The target is a DUF4296 domain-containing protein from Bacteroidota.

Target sequence: MHNSIKQFALFVLLTSALLGACKKEQTIVFGVNNMGISEDKSNKTKKKNGAEYISILYTNLYQKAISPNQLYKTQNVLYSIGDQDVANEMLLSNYFNTGSIIMPSNAIMRSDIDAFVVNTFKRFYLRYPSEGEKAFLKQYISKSNAVSVEMVYTAFATSKEYQYY

Starting minibinder: MREKLERLAERLRRRYGDRARVRISGDYVIMLAVEDDRAALIAYDAEGEEVLPARKPFPGRREKLERWFRRE

The two are predicted to dock like this:
Amino acid sequence: MHNSIKQFALFVLLTSALLGACKKEQTIVFGVNNMGISEDKSNKTKKKNGAEYISILYTNLYQKAISPNQLYKTQNVLYSIGDQDVANEMLLSNYFNTGSIIMPSNAIMRSDIDAFVVNTFKRFYLRYPSEGEKAFLKQYISKSNAVSVEMVYTAFATSKEYQYY
Amino acid sequence: MREKLERLAERLRRRYGDRARVRISGDYVIMLAVEDDRAALIAYDAEGEEVLPARKPFPGRREKLERWFRRE
């Protein structure tokens, strides 16, 4: 950060009051009413513990069970981190970057975005999207060629709804 | 075992310099490798083995992840 920026910031003190409005991290928002817990997916009341999250995510991505030895090692690393958001990001980075996970290519996603969205909801949330959820995610993917399957899957795996299976 | 972790952390800091953030957490050394807006998280045990390797930078998460390393 160059020091001349501080002098410029003195000029625009009024706009600096909205620095909290600066986007710090892009989070994919799904559906109009799916951001809150207040919606009726009430049979999802039990939060996954660390081992449950690892096992379910691994099975989802690899289509096979994680070995007890790998589960133990993974659980210990994530527990040592202490911050669940950081731990989950580490786990997802590891799985997307080091293993042969089962997922469509970006080209397949873009060849039929509607089907990709429906299949992704079924894969992670075990349900169909509402029409609002589907429309939102289709538009999000359509508006930017930078959106990848990995980005979408990461948003689902780190979403609040996924924490409660 | 603490001394092994500290030696490993120092070796990683020397090797990667400003492209890494390194923190000891429990029985592990956690490294954040950074490149532009991307970051990769790697965990090493006391023997230096990668217990959660990640070879490619993970897009879009650098600032959030760096906060955790600064909090130590």
């Amino acid at each position: 950060m160059h020091n001349s920026i501080k002098q410029f910031a003195l000029f625009v003190l009024l706009t600096s009051a909205l620095l909290g409005a600066c986007k710090k991290e892009q989070t994919i928002v799904f559906g109009v009413n799916n951001m809150g817990i207040s919606e009726d997916k009430s049979n999802k009341t039990k939060k996954k513990n660390g081992a449950e999250y690892i096992s379910i995510l691994y099975t989802n991505l690899y289509q096979k069970a994680i070995s007890p030895n790998q589960l133990y090692k993974t659980q210990n690393v994530l527990y040592s981190i202490g911050d669940q958001d950081v731990a989950n990001e580490m786990l997802l980075s590891n799985y997307f970057n080091t293993g042969s996970i089962i997922m469509p290519s970006n080209a397949i996603m873009r060849s039929d975005i509607d089907a990709f969205v429906v299949n992704t909801f079924k894969r992670f949330y075990l349900r169909y999207p509402s029409e609002g959820e589907k429309a939102f995610l289709k538009q999000y993917i359509s508006k930017s060629n930078a959106v990848s399957v990995e980005m979408v899957y990461t948003a689902f795996a780190t979403s609040k709804e996924y924490q409660y299976y | 075992m603490r001394e092994k972790l500290e030696r490993l952390a120092e070796r990683l800091r020397r090797r990667y310099g400003d492209r890494a953030r390194v923190r000891i957490s429990g029985d592990y050394v956690i490294m954040l490798a950074v490149e532009d807006d991307r970051a990769a998280l790697i965990a090493y045990d006391a023997e230096g083995e990668e217990v959660l390797p990640a070879r490619k930078p993970f897009p879009g998460r650098r600032e959030k992840l760096e906060r955790w390393f600064r909090r130590e």

All structures and binding outcomes here are computed, so experiments could tell a different story.

The first design mutates binder Lys64→Leu, and the predicted result is essentially no change in binding. This helix residue gives up a salt bridge to target Asp85 but still packs against it and adds target Val86. Nonpolar contact may offset the lost charge pair. The starting design remains the current lead.

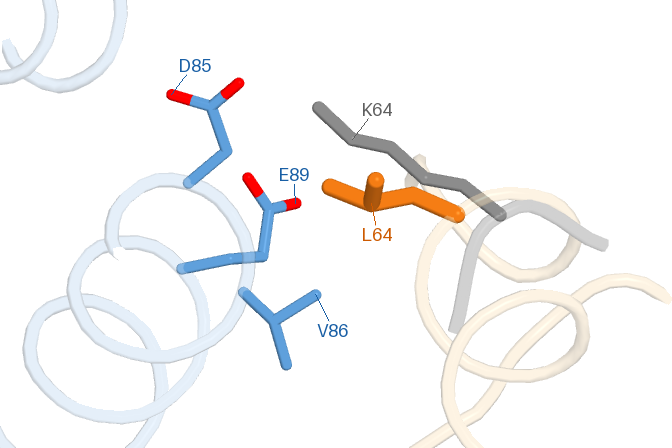
Lys64→Leu near target Asp85, Val86 and Glu89, with the old side chain gray, the new one orange and target residues blue. Dashes in these pictures mark polar contacts in a single prediction; a bond that most other predictions lack is treated as absent in the text.

Ser25→Thr, in the binder's first strand, is predicted to bind about as well as the current lead. Threonine keeps the hydrogen bond to the backbone of target Ser80 and adds packing there, but binder Ile30 and Leu65 lose contacts as the pose shifts. Serine stays.

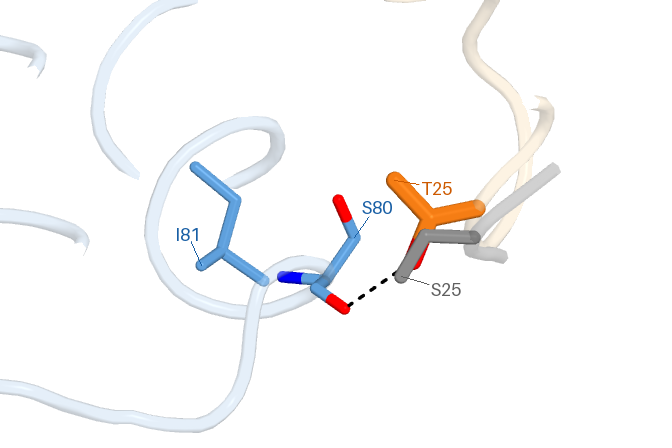
Ser25→Thr beside target Ser80 and Ile81.

With Leu52→Ala and Lys64→Arg together, modelled binding is worse, and both are dropped. No reliable pose emerges. Binder Leu52 normally covers target Thr74, Val77, Met90 and Asn94, which alanine is probably too short to do, though the arginine could also contribute.

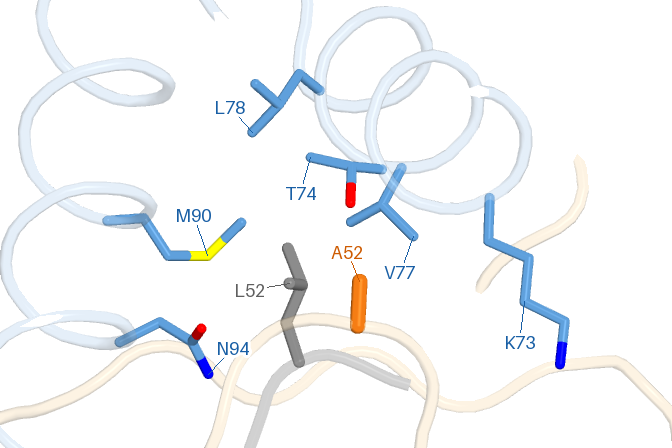
Leu52→Ala with target Thr74, Val77, Met90 and Asn94.

Combining Tyr28→Ala with Leu52→Phe is expected to disfavor binding, so neither is kept. Again the model cannot place the binder with confidence. One mutation removes a ring from target Asn76, Val77 and Ser80, the other puts a ring where leucine fits, and either could be responsible.

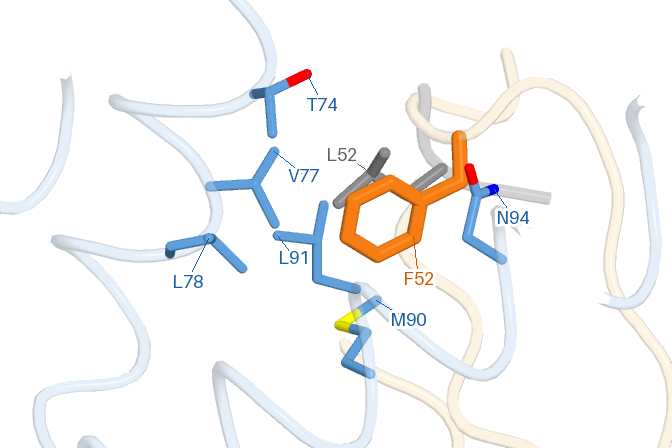
Leu52→Phe overlaid on the earlier pose, near target Thr74, Val77, Met90 and Asn94.

For Ile30→Phe, the prediction is a gain in binding. From the binder's second strand, isoleucine reaches only target Ile81, whereas phenylalanine also reaches Val77, Ser80 and Met90. The broad ring seems to fill a mostly hydrophobic patch that was underused. This becomes the current lead.

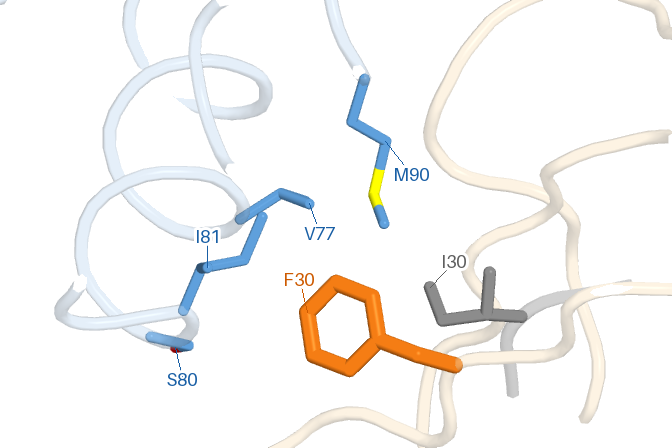
Ile30→Phe among target Val77, Ser80, Ile81 and Met90.

The Tyr28→Phe, Leu41→Ile variant should bind about as well as the current lead, which stays. Binder residue 28 still lies against target Asn76, Val77 and Ser80, and residue 41 against target Met90. That suggests the tyrosine hydroxyl is dispensable.

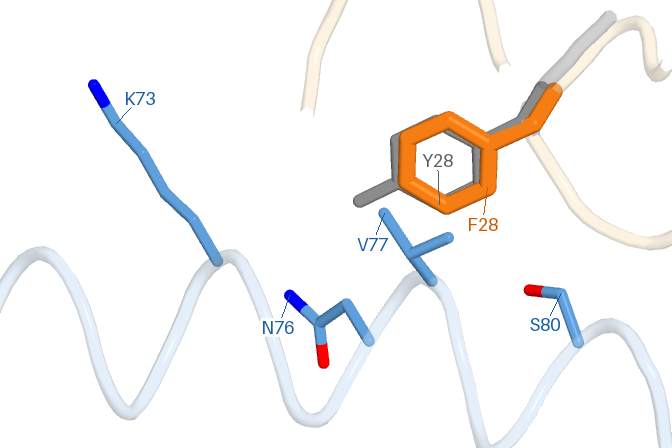
Tyr28→Phe beside target Asn76, Val77 and Ser80.

Gly26→Gln with Phe69→Leu is judged weaker by the model and is set aside. Glutamine makes fuller contact with target Ser80, but leucine loses the phenylalanine's hold on target Met90. The cause could be that lost packing or the replacement of a flexible loop glycine.

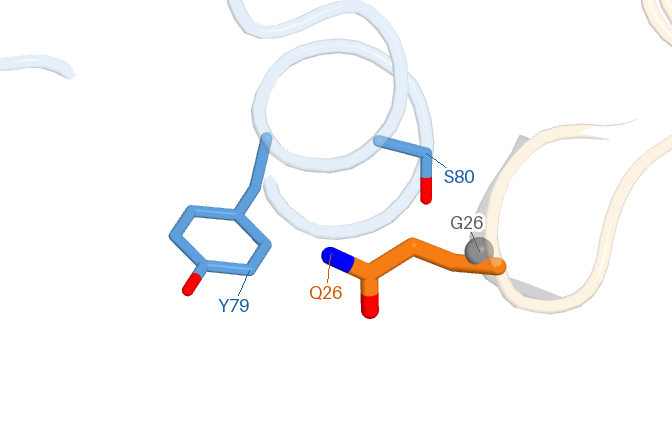
Gly26→Gln near target Tyr79 and Ser80.

Leu41→Phe, in the binder's third strand, is predicted to favor binding. Leucine packs on target Met90, and the ring keeps that contact while extending to Val86. Covering more of this nonpolar surface is the likely benefit, and the mutation joins the current lead.

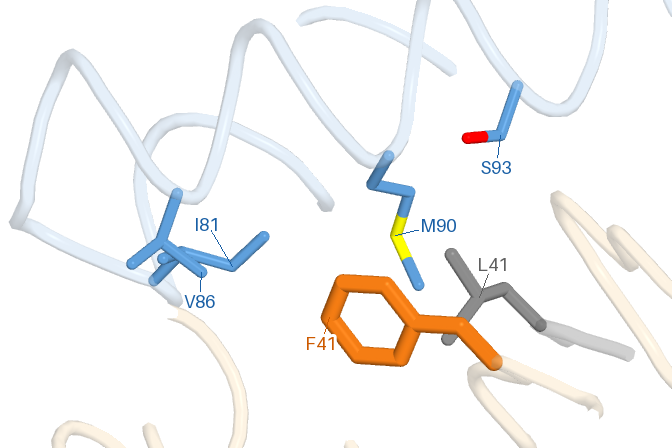
Leu41→Phe with target Ile81, Val86 and Met90.

The computed result for Ala43→Tyr plus Pro53→Tyr is a large loss, and both are discarded. In the current lead, binder Ala43 sits against target Met90 and the backbone of binder Pro53 hydrogen-bonds to target Asn94. The variant has no trustworthy pose, so crowding by the rings or a disturbed loop are only guesses.

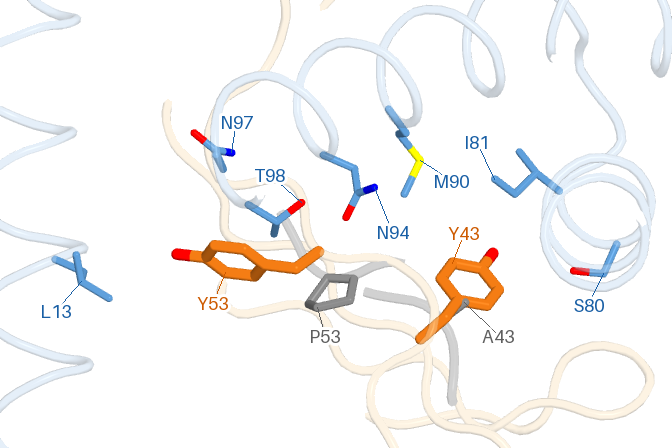
Ala43→Tyr and Pro53→Tyr with target Ile81, Met90 and Asn94.

Pro57→Ile with Phe58→Leu gives a stronger predicted binder and becomes the current lead. Binder residue 57 only grazes the target before and after, while residue 58 moves from target Ser93 to Glu150 and Met151, on another helix. Binder Arg55 and Arg61 gain hydrogen bonds to target Asn97 and Glu89, though some packing elsewhere is lost. The loop apparently reseats, and neither mutation can be credited alone.

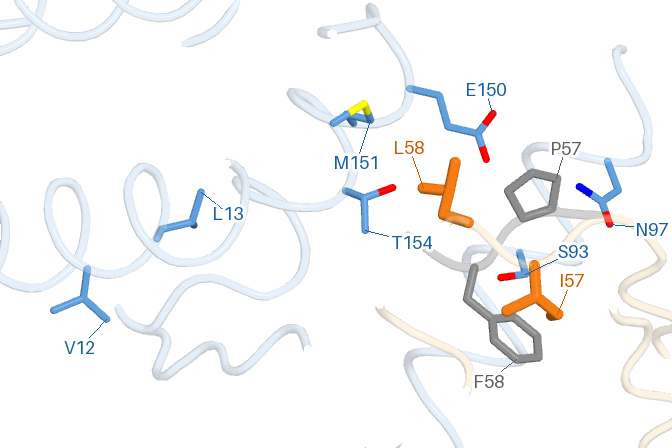
Pro57→Ile and Phe58→Leu near target Ser93, Asn97, Glu150 and Met151.

Phe30→Met is modelled as binding far worse, so phenylalanine stays. Methionine keeps target Val77 and Ser80 but loses Ile81, and the two recently gained hydrogen bonds disappear as the pose shifts. With isoleucine also trailing phenylalanine, this site seems to want a broad, rigid ring, not just a hydrophobic side chain.

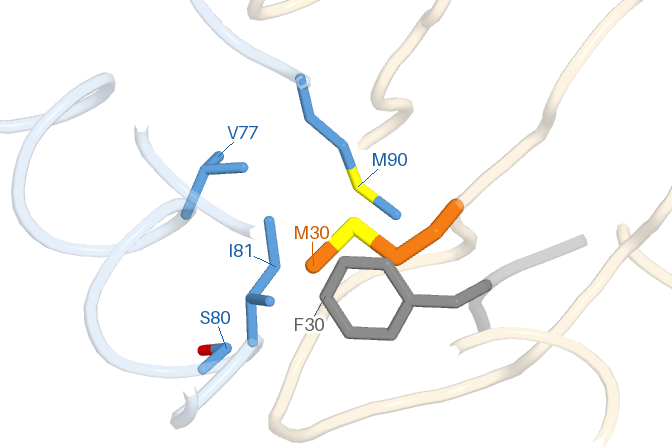
Phe30→Met among target Val77, Ser80, Ile81 and Met90.

Pro59→His has a neutral predicted effect and is not adopted. Neither side chain makes lasting contact with the target. Elsewhere, binder Phe41 and Leu52 gain packing while two hydrogen bonds go, which may even out.

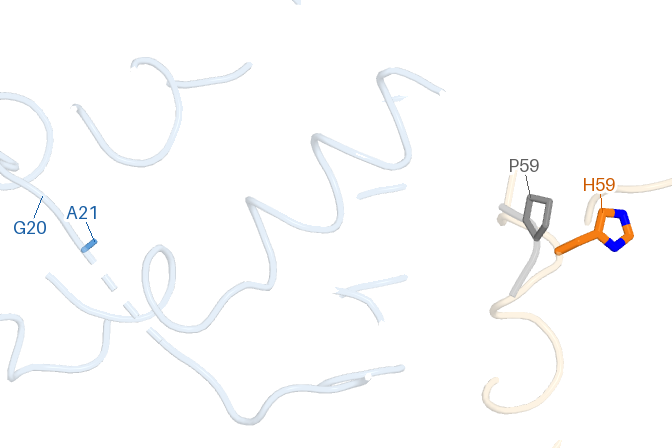
Pro59→His near target Gly20 and Ala21.

For Tyr28→Ser, the model predicts a large drop in binding, and tyrosine is retained. The ring rests on target Asn76, Val77 and Ser80, while serine merely brushes the last two. Since a variant carrying phenylalanine here held up, the ring's packing surface is probably what matters.

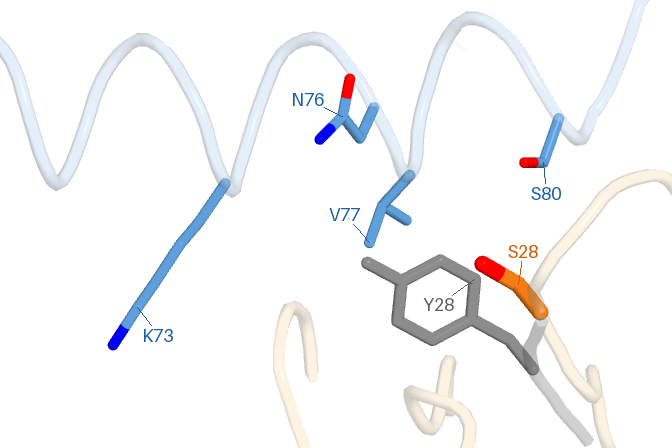
Tyr28→Ser beside target Asn76, Val77 and Ser80.

Gly60→Leu is expected to bind comparably, leaving the current lead unchanged. Glycine only skims target Lys23 and Lys24, and leucine finds no steady partner, so the added bulk appears to go unused.

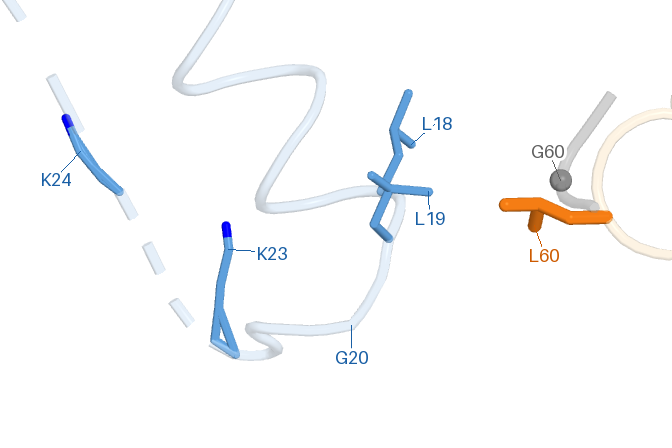
Gly60→Leu near target Leu19, Lys23 and Lys24.

The Asp45→Asn variant is judged better in predicted binding and takes over as the current lead. Neither residue has a steady target contact, so direct interactions don't explain it. Removing the charge may act indirectly: in the shifted pose, binder Phe41 regains target Val86, and binder Leu52 and Ala54 pack on target Met90, though binder Arg61 loses a hydrogen bond.

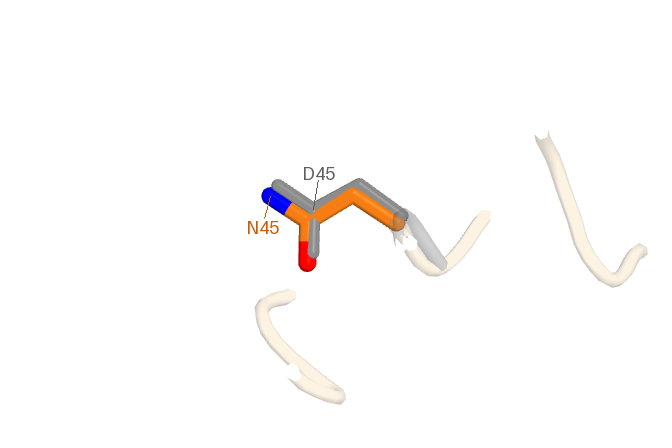
Asp45→Asn, with the old binder overlaid on the new pose and no target residue close enough to draw.

Val51→Leu, in the binder's fourth strand, makes little difference to modelled binding. Both side chains pack on target Val77, and the extra carbon finds no new partner. Valine stays.

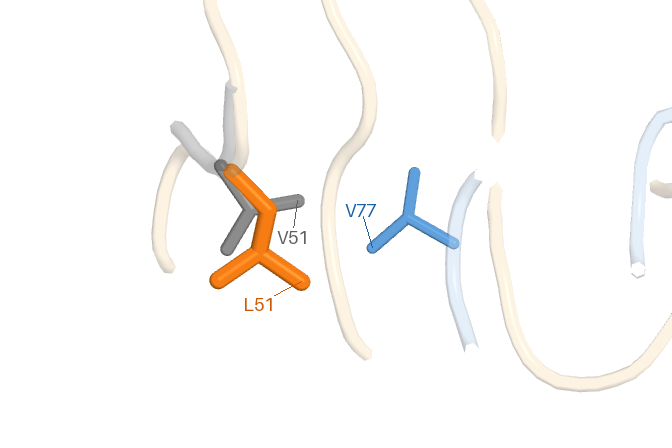
Val51→Leu against target Val77.

The prediction for Ala54→Tyr is a steep loss of binding, and it is rejected. Both residues touch target Met90 and Ser93, so contact partners alone don't account for it. The pose shifts, plausibly because this binder loop lies too close to the target helix to fit a ring.

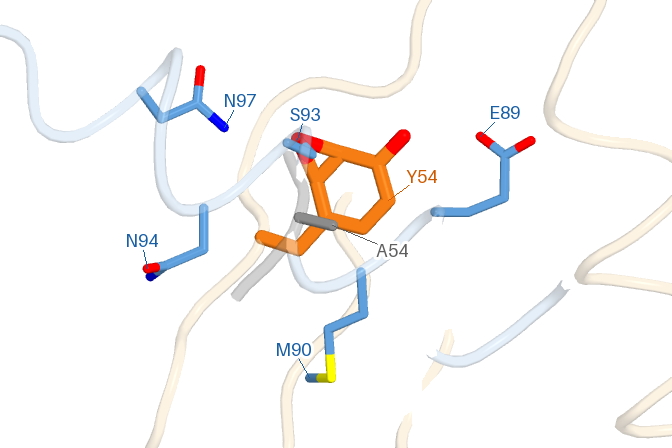
Ala54→Tyr with target Met90, Ser93 and Asn94.

Asp37→Phe should bind about equally well and is not carried forward. This binder loop position has no steady target contact with either side chain, so the ring seems to have nothing to pack against.

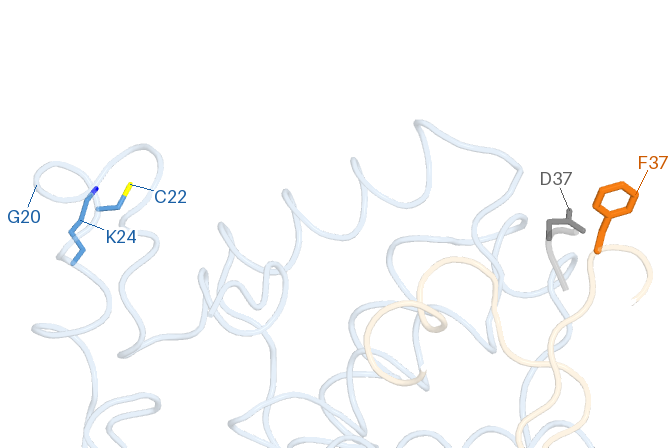
Asp37→Phe near target Gly20, Cys22 and Lys24.

Ala54→Val together with Leu65→Met comes out weaker in the prediction, so the current lead stands. Valine adds target Asn94, but methionine loses target Val86. Binder Phe30 and Leu52 also come off target Met90, and binder Phe41 off target Ile81. This fits tight space at position 54, although the methionine may share the blame.

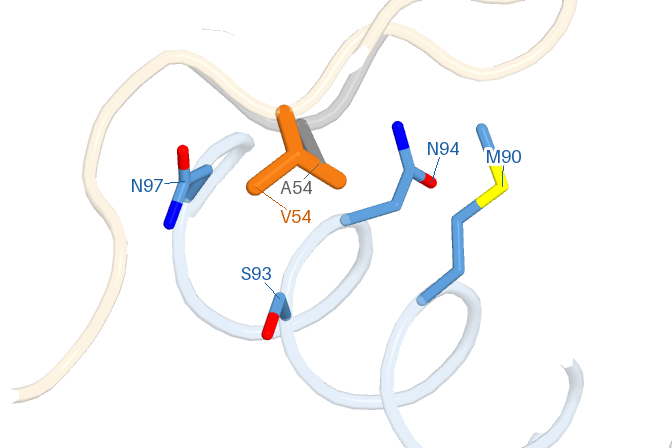
Ala54→Val near target Met90, Ser93 and Asn94, with the old binder overlaid on the new pose.

The best design overall carries Ile30→Phe, Leu41→Phe, Asp45→Asn, Pro57→Ile and Phe58→Leu. It has a confidently modelled interface and is predicted to bind far better than the starting design.

Best design: MREKLERLAERLRRRYGDRARVRISGDYVFMLAVEDDRAAFIAYNAEGEEVLPARKILPGRREKLERWFRRE

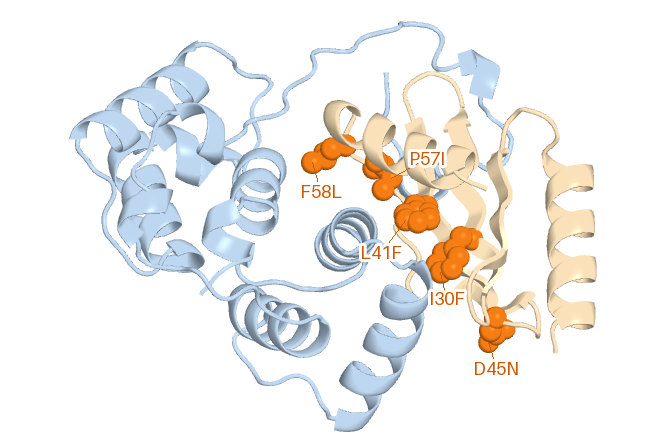
The whole complex, with the target pale blue, the binder pale orange and side chains that differ from the start as orange spheres.

For this target, the predictions favor broad hydrophobic coverage of its Val77, Ile81, Val86 and Met90. On the binder, that means phenylalanine at 30 and 41 and an aromatic ring at 28. Leu52, Leu65 and Trp68 complete the packing, though none was tested alone. The loop does best with a small residue at 54 and with the Ile57/Leu58 pair, where leucine reaches target Glu150, Met151 and Thr154. Asparagine is favored over aspartate at 45, for unclear reasons.

Around the edge, the best model has hydrogen bonds from binder Ser25, Pro53 and Lys56 to target Ser80, Asn94 and Ser93, respectively. Binder Arg61 and Lys64 pair with target Glu89, although the charge at 64 looked replaceable in the starting design.

The predictions argue against serine at binder position 28, methionine at 30, bulk at 54, and tyrosines at 43 and 53 together. Larger side chains at 37, 51, 59 or 60 bring no expected gain.